# A minibinder on the strand edge of a fungal dioxygenase

## The starting design and how it sits

We begin with a 72-residue minibinder set against 1,2-dihydroxy-3-keto-5-methylthiopentene dioxygenase from Marasmiaceae. Every structure and binding effect here is computed rather than measured.

Here is the target: MRVYYCNADSDKAAPATRPVSPETLSALGLELWSRDVDDYQFMLRQAATERGFPANAVLEIFDFTLAGCHGNQTEYERTRRRFGERFAHPEDVVACVVSGEILIDFEDPLAKDASNVIRTFLTPGDLLAVPAGTIQQVFPDGNNKMAFIMNGEPGLKEIRGKQLENHPVRKNLLSNIGLE

And here is the starting binder: MSEVPAGFTPEKLAAIERRIEELYSPDDEVEVDFEPDDDDPDDFSEVVVRRRTKDTLHMVAFTRDEVEELRR

A model of the two together, with the target as the first chain:
Amino acid sequence: MRVYYCNADSDKAAPATRPVSPETLSALGLELWSRDVDDYQFMLRQAATERGFPANAVLEIFDFTLAGCHGNQTEYERTRRRFGERFAHPEDVVACVVSGEILIDFEDPLAKDASNVIRTFLTPGDLLAVPAGTIQQVFPDGNNKMAFIMNGEPGLKEIRGKQLENHPVRKNLLSNIGLE
Amino acid sequence: MSEVPAGFTPEKLAAIERRIEELYSPDDEVEVDFEPDDDDPDDFSEVVVRRRTKDTLHMVAFTRDEVEELRR
């Protein structure tokens, strides 16, 4: 796992990475940790329970692979394009990388004058807890599968488009972190 | 299946359903969602198809233009 600031105007390829403090992640409600990937079911259920998710919350696997699209390259690329656009989940989520690798970029609304993007590079056994309303962009590799549990409606639902900034879930998050 | 927007013609719906049948087992749980258009609340920007095979979720999305291409 690597976690670093990157430039929101990322036409400049890979400047020197700036580390993200634990205090910044905590202020955003973001949690990232690593365990043995073979334990992912136990770890996600534990993380969900500790965060007060319903006891019947469903563990699912999201399949980003080309095989998951039945080898259809066009549909594979559509899915990747969609997740590479800005979105938020309407519910809190805990997730684990099961296979492959993934970049997840989180907007840092507390940053003022520099890059407001936190880039996370995640490999199998890496876990994250992401609050509802956190704006992100997701860039999986061709082998990536993510196990996840939602605090509410399953299915990895999304808030996108012009509604994203004004959605009640987004506004609630901003209030919780002191920006309302 | 979520509610079908007023602007989503039966031909477009049939094209999506045919694509679902081509890709997925009839035993799979399939959900179709219509993402609302930012500028027209009676229209959609994308159609999102979620499919579950046991514990695994797959997703594919189609823009309006892509739905038009499926109808052929």

The binder lays its third strand along a strand of the target. Binder Leu57 makes backbone hydrogen bonds with target Ile61 and Asp63, while its side chain and that of binder Met59 cover an aromatic patch formed by target Phe62, Phe83 and Phe148.

Around this center, charges pair up. The binder's Glu35 and Glu46 meet the target's Arg82, and binder Glu66 meets target Arg78. To one side, the binder's first helix reaches target His70 and Glu75.

We make each candidate from the best design so far, which we call the baseline, and compare it with that design.

## The third strand and its flanking helices

Our first candidate carries T63E, and according to the prediction it binds about as well as the baseline. Binder Thr63 only grazes target Arg81. A glutamate could in principle pair with that arginine, but it finds no lasting partner, and contacts with target His70 and Glu75 drop away elsewhere. We keep threonine.

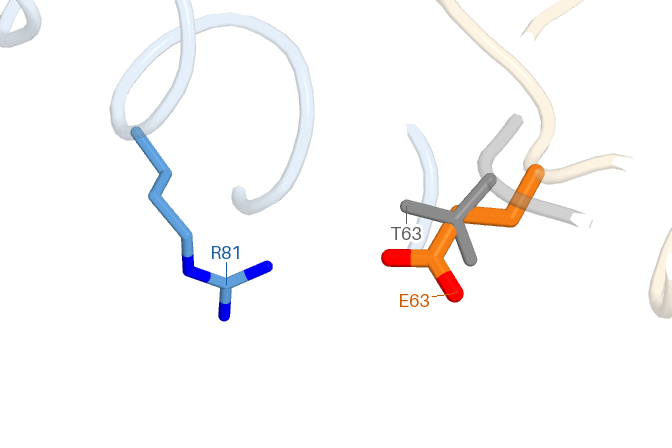
T63E beside target Arg81, with the old side chain in gray, the new one in orange and the target in blue. Throughout, dashed lines are the polar contacts of just the one model drawn; the discussion ignores those that don't recur across predictions.

With E66R, predicted affinity sinks far below the baseline. Binder Glu66 lies against target Arg78 and forms a salt bridge with it. After the replacement, the binder cannot be placed reliably, so we have no new contacts to inspect. The likely trouble is that an attraction has become a repulsion between two positive side chains. Glu66 stays.

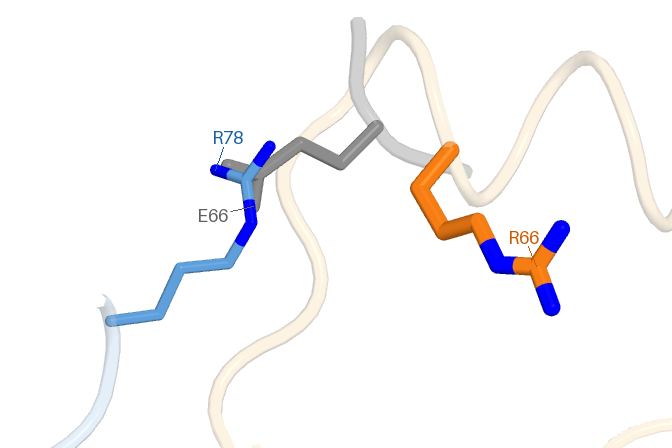
E66R shown with target Arg78.

Next is L57I: a probable wash, by the prediction. Isoleucine preserves the backbone bonds to target Ile61 and Asp63 and still covers target Phe62 and Phe148, trading a contact with Gly155 for one with Glu60. A few peripheral contacts go, but either aliphatic isomer seems able to serve the patch in this setting. We stay with leucine.

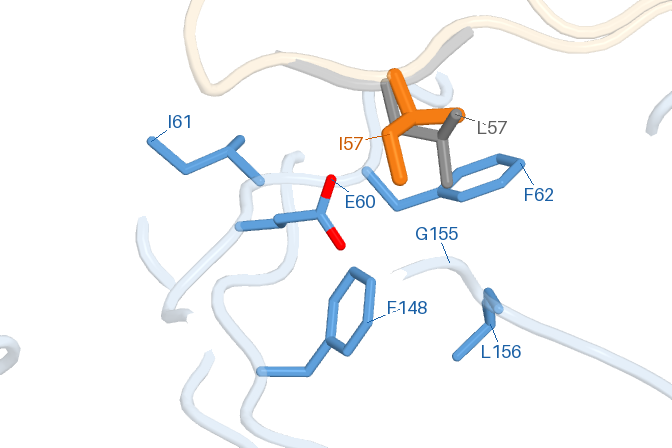
L57I among target Glu60, Ile61, Phe62, Phe148, Gly155 and Leu156.

For H58Y, the computed effect on binding is essentially null. Binder His58 rests against target Asp63 and Gly68 and hydrogen-bonds to the Gly68 backbone. Tyrosine keeps the packing without that bond, which suggests that a ring lying here is enough. The baseline is unchanged.

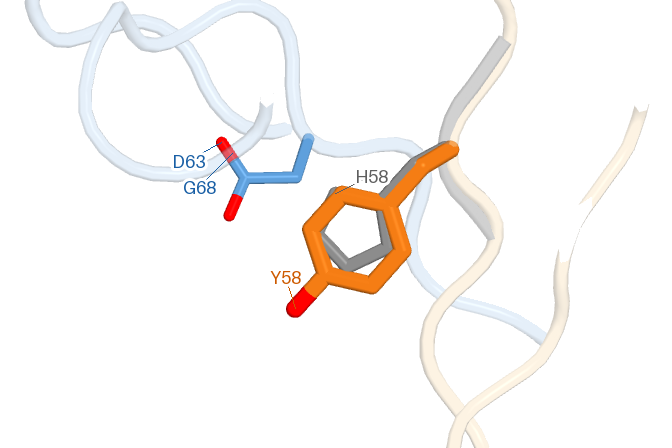
H58Y next to target Asp63 and Gly68.

The L23F candidate is predicted to bind much as the baseline does. Binder Leu23, in the first helix, touches target His70 and hydrogen-bonds to it through its own backbone. Phenylalanine holds no steady contact. The bridge from binder Arg19 to target Glu75 also goes, while binder Met59 picks up target Glu158. Those helix contacts look dispensable, but we have no reason to adopt the replacement.

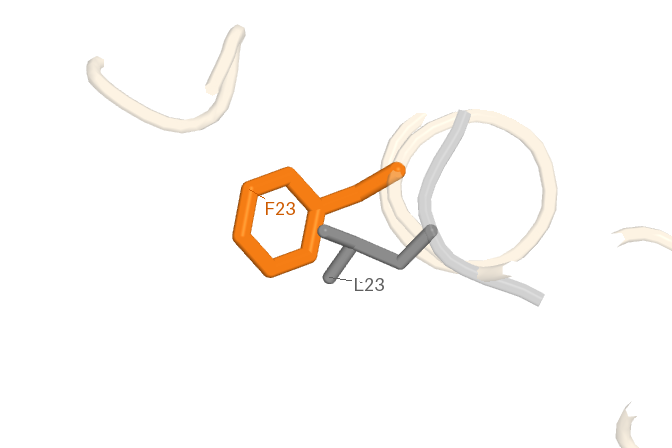
L23F, with the old binder laid onto the new pose and no target residue near enough to draw.

With F62Y, modelled affinity stays about level. This is the binder's own Phe62, which only brushes target Glu75 and Arg78. Tyrosine settles against Glu75 and hydrogen-bonds to it. Why no gain? Perhaps the new bond only repays the cost of taking both groups away from water. We retain phenylalanine.

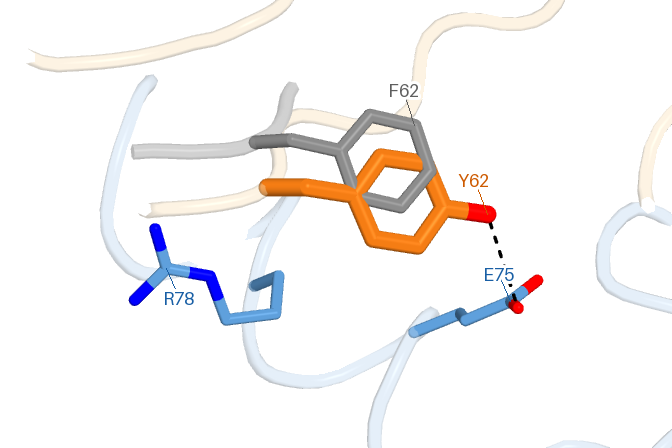
F62Y on the binder, with target Glu75 and Arg78.

## The charged rim

Now we take D33Q and F62K together: a large predicted impairment. In the baseline, binder Asp33 pairs with target Lys157, and binder Phe62 sits near target Glu75 and Arg78. The candidate has no trustworthy bound arrangement. Glutamine removes a negative charge, while lysine removes a ring and may put a positive charge near Arg78. We cannot divide the blame, and we keep neither.

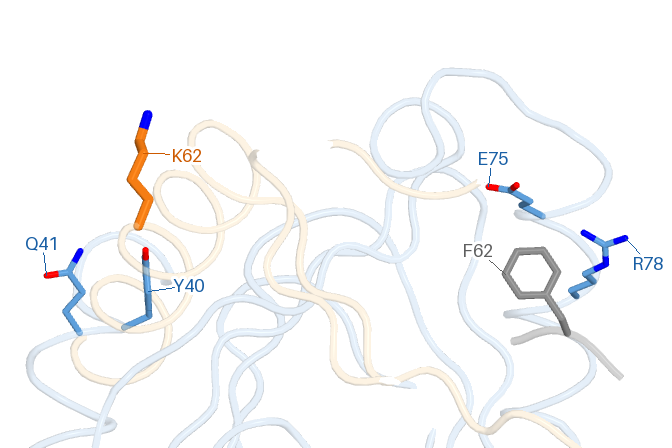
F62K, with the variant laid onto the earlier design's pose, near target Tyr40, Gln41, Glu75 and Arg78.

The predicted effect of R50L is neutral. Binder Arg50 hydrogen-bonds to the backbone of target Gly155, but also lies against the similarly charged Lys157. Leucine loses touch with the target, and the bridges from binder Glu31 and Asp33 to Lys157 disappear too. Lost attraction and relieved repulsion may cancel, or this edge may contribute little. Arg50 remains.

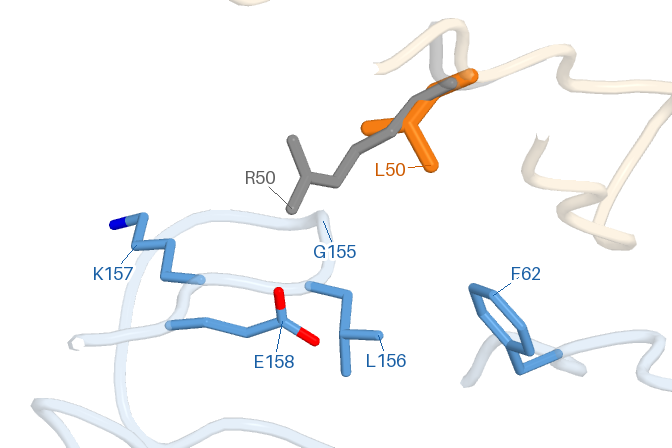
R50L with target Phe62 and the stretch from Gly155 to Glu158.

According to the prediction, the candidate with A61M and E66Q binds far worse than the baseline. Binder Ala61 normally tucks against target Arg82, and binder Glu66 bridges to target Arg78. With both replaced, no dependable placement emerges. Methionine may be too bulky, and glutamine lacks the charge for a salt bridge. That second explanation agrees with E66R, though this pair cannot isolate it. Both are set aside.

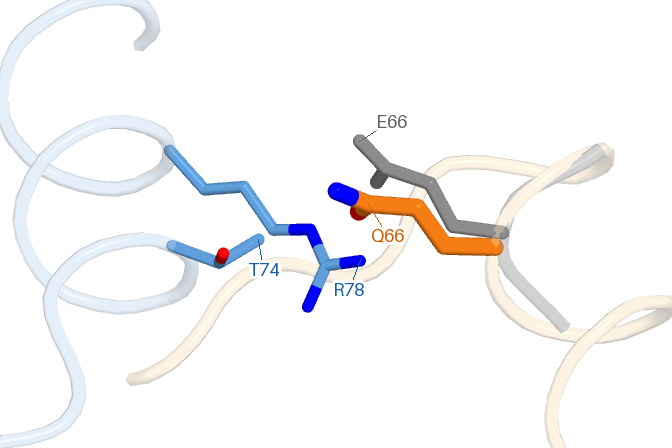
E66Q near target Thr74 and Arg78, with the variant laid onto the earlier design's pose.

## Around target Glu75 and the target's loops

With L23H, predicted affinity rises above the baseline. Binder position 23 gives up target His70, and the new histidine hydrogen-bonds to target Glu75. Binder Tyr24 makes the same switch, and binder Phe62 closes in on Glu75, although binder Arg19 loses its bridge there. Phenylalanine at position 23 also left His70 and brought no gain, so the benefit plausibly comes from a polar ring and the regrouping around this carboxylate. His23 enters the baseline.

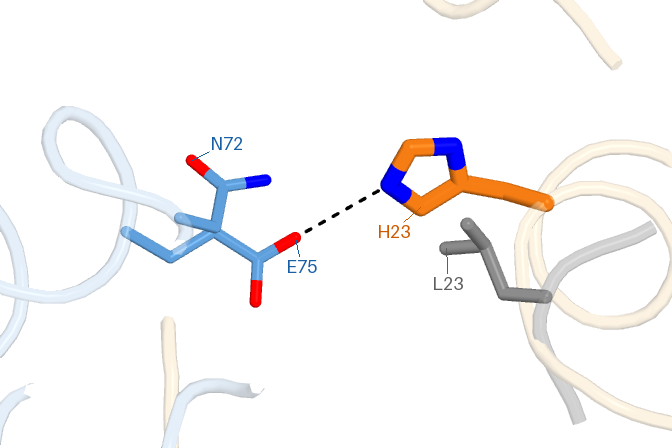
L23H with target Asn72 and Glu75, the old binder laid onto the new pose.

Next come D33E and D38E: in the computation, a probable wash. Each keeps its charge and grows by one methylene group. At binder position 33, the salt bridge to target Lys157 fades to a glancing contact. At position 38, glutamate does what aspartate did, lying against target Lys162 and bonding to its backbone. The extra reach appears to buy nothing, and both aspartates stay.

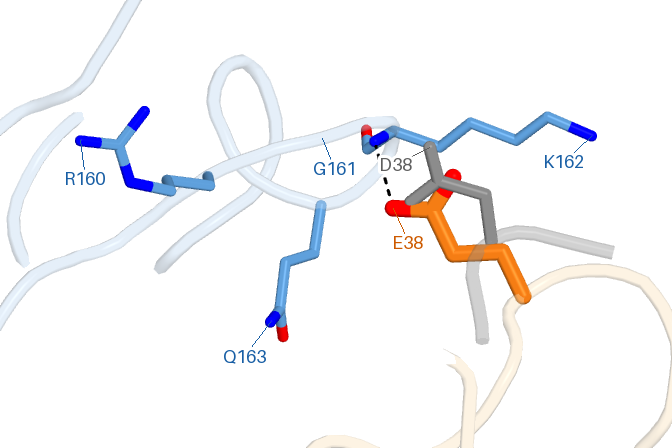
D38E beside target Arg160, Gly161, Lys162 and Gln163.

For R19Y with T56G, the computed effect on binding is favorable. Binder Arg19 has no stable partner in this baseline, whereas tyrosine hydrogen-bonds to target Asn72 and Glu75. Binder Thr56 only skims target Ile61 and Asp63, and glycine skims Ile61 alone.

Elsewhere, binder Arg51 gains a salt bridge to Glu75, binder His23 lets go of it, and the bridges to target Lys157 are lost. Tyrosine offers the more visible explanation, but glycine could also help the strand adjust, so the credit belongs to the pair. We carry both forward.

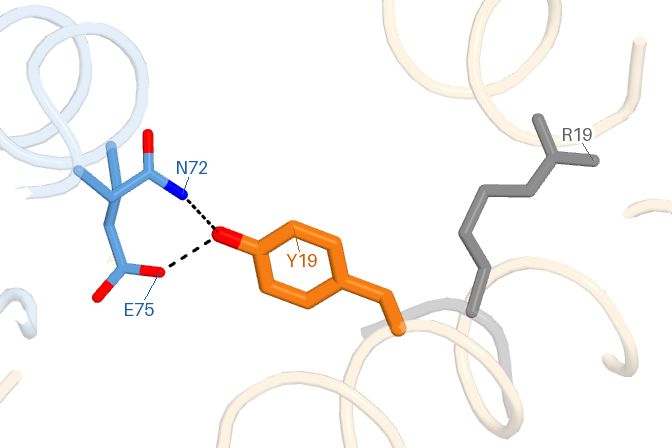
R19Y with target Asn72 and Glu75, the old binder laid onto the new pose.

The R51H candidate is predicted to bind worse than this new baseline. Binder Arg51 reaches both the backbone of target Gly68 and the carboxylate of target Glu75. Histidine, shorter and mostly uncharged, manages only a light touch on target His70. Binder Leu57 also loses its backbone pairing with target Asp63. Arginine's length and charge seem to matter, and the returning bridges to target Lys157 do not make up the loss. We keep Arg51.

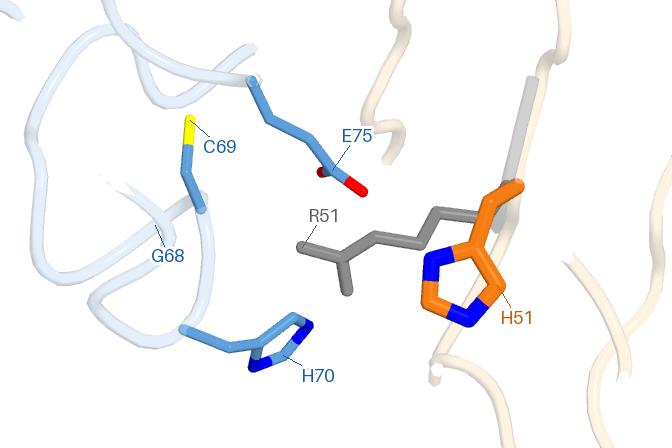
R51H with target Gly68, Cys69, His70 and Glu75.

With H23G, expected affinity falls below the baseline. Direct contacts explain little here: binder His23 now only brushes target His70 and Asn72, and glycine still brushes His70. Glycine tends to destabilize helices, so the cost may be indirect. Consistent with a wider shift, the bridges from binder Arg51 to target Glu75 and from binder Glu46 to target Arg81 disappear. Histidine stays.

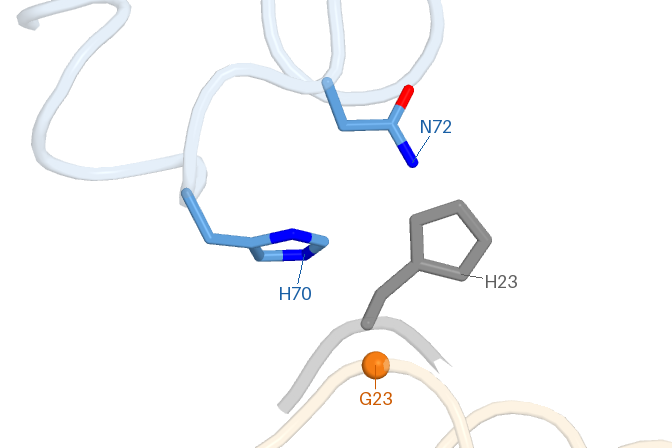
H23G near target His70 and Asn72.

## The aromatic patch and target Arg82

Now M59L: a predicted improvement. Binder Met59 lies against target Phe62, Arg82, Phe83 and Glu158, with a backbone hydrogen bond to target Thr79. Leucine keeps all of this except Glu158, and binder Glu46 loses its bridge to target Arg81. No added contact accounts for the gain. One possibility is that the compact, less flexible leucine fits the patch while giving up less freedom of motion. Leu59 joins the baseline.

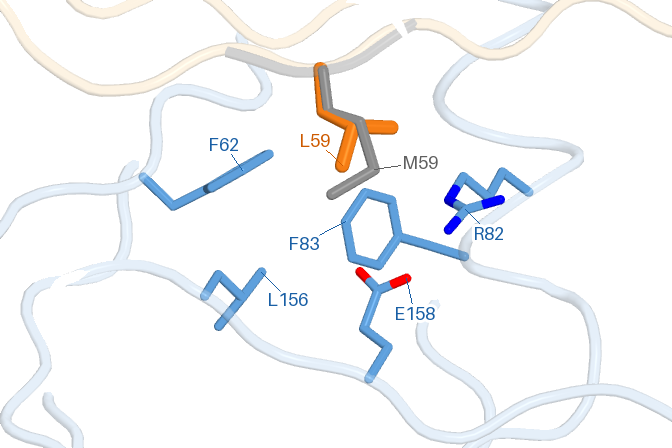
M59L among target Phe62, Arg82, Phe83, Leu156 and Glu158.

For L57I with A61N, the predicted effect is strongly unfavorable. Isoleucine still covers target Phe62 and Phe148, but loses target Glu60 and the backbone pairing with Asp63. Asparagine still touches target Arg82, but without the hydrogen bond that alanine's backbone made to target Arg81. Binder Arg51 also loses its bridge to target Glu75.

Because L57I alone was tolerated, we may suspect that the larger, polar asparagine unseats the strand. That earlier comparison used a different baseline, however, so the inference is uncertain. Neither replacement is kept.

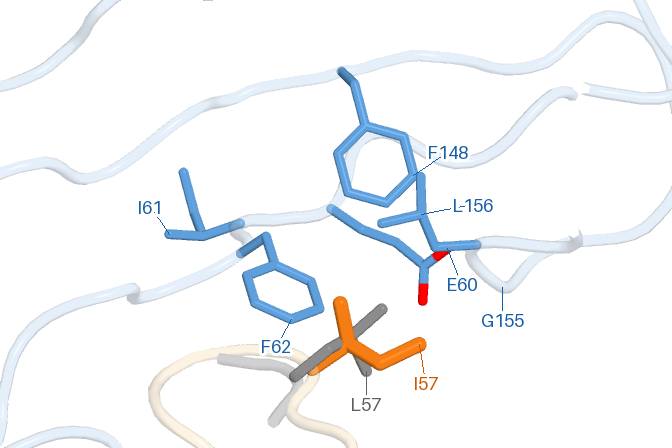
L57I shown with target Glu60, Ile61, Phe62, Phe148, Gly155 and Leu156.

According to the prediction, E35L binds worse than the baseline. Binder Glu35 forms a salt bridge with target Arg82; leucine cannot, and leans on target Arg160 instead. The bridge from binder Arg51 to target Glu75 goes as well, while those to target Lys157 return. A nonpolar contact seems a poor substitute for the charge pair, so Glu35 remains.

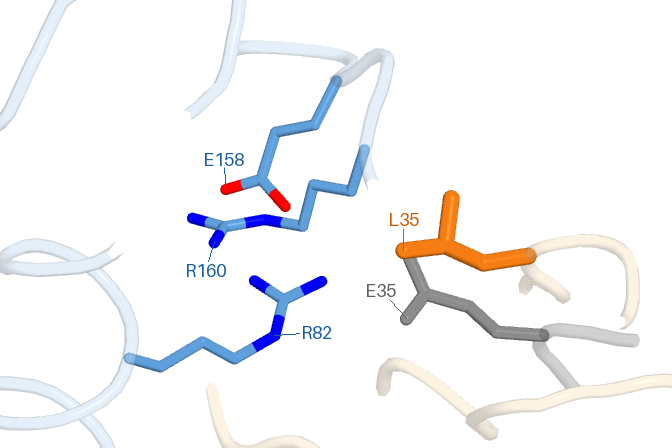
E35L with target Arg82, Glu158 and Arg160.

With L57I and L59Y together, modelled affinity drops far below the baseline. Isoleucine preserves the contacts of binder Leu57. Tyrosine keeps target Phe62 and Thr79, but leaves Arg82 and Phe83 for target Leu156, where it hydrogen-bonds to the backbone. Next door, binder His58 moves from target Asp63 and Gly68 to Thr79. The pattern suggests that tyrosine is too long or too polar for this site, although it is not tested alone. We discard both.

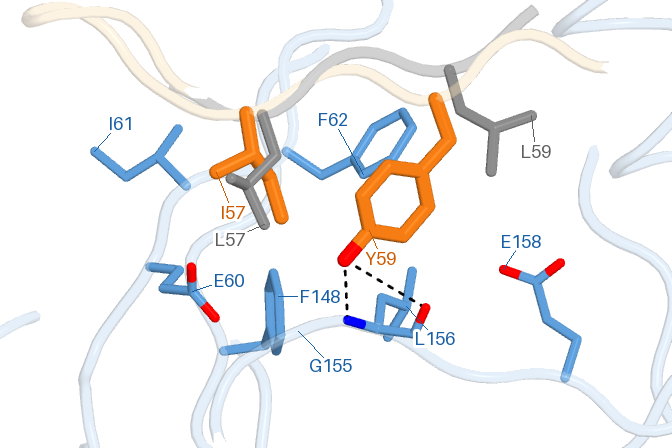
L57I and L59Y amid target Glu60, Ile61, Phe62, Phe148, Gly155, Leu156 and Glu158.

## The interface as a whole

Our best design carries R19Y, L23H, T56G and M59L. It is predicted to bind far better than the starting design, and its interface is modelled with confidence.

Here is its sequence: MSEVPAGFTPEKLAAIERYIEEHYSPDDEVEVDFEPDDDDPDDFSEVVVRRRTKDGLHLVAFTRDEVEELRR

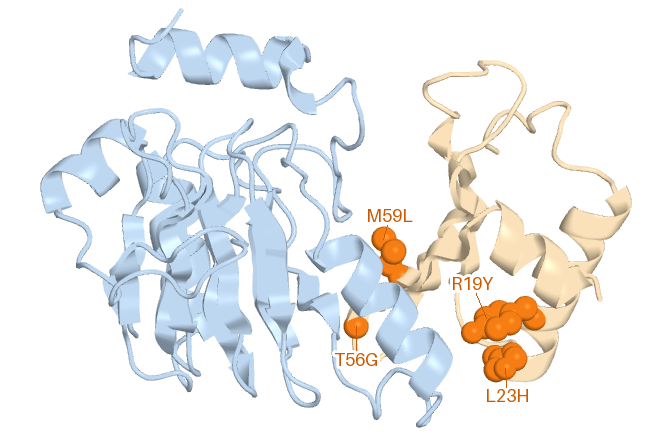
The final complex, with the target in pale blue, the binder in pale orange and the side chains that differ from the start as orange spheres.

So what does this target want? At the center, the predictions favor a binder strand paired with target Ile61 and Asp63, presenting medium-sized aliphatic side chains to the aromatic patch. Leucine suits binder positions 57 and 59, with a small alanine at 61. Tyrosine at 59, and methionine or asparagine at 61, call for caution, though each fares badly only as part of a pair.

Facing target Arg78 and Arg82, the predictions favor negative charge: glutamate at binder positions 66 and 35, accompanied by Glu46. Reversing or removing the charge at 66 or 35 is best avoided. The bridges to target Lys157 appear much more expendable.

Around target Glu75, they favor hydrogen-bond donors and a long positive side chain, supplied by binder Tyr19, Tyr24 and Arg51. Histidine is the preferred residue among those tried at position 23. On this side, the things to avoid are glycine at that helical position and a side chain at 51 that can no longer bridge to Glu75.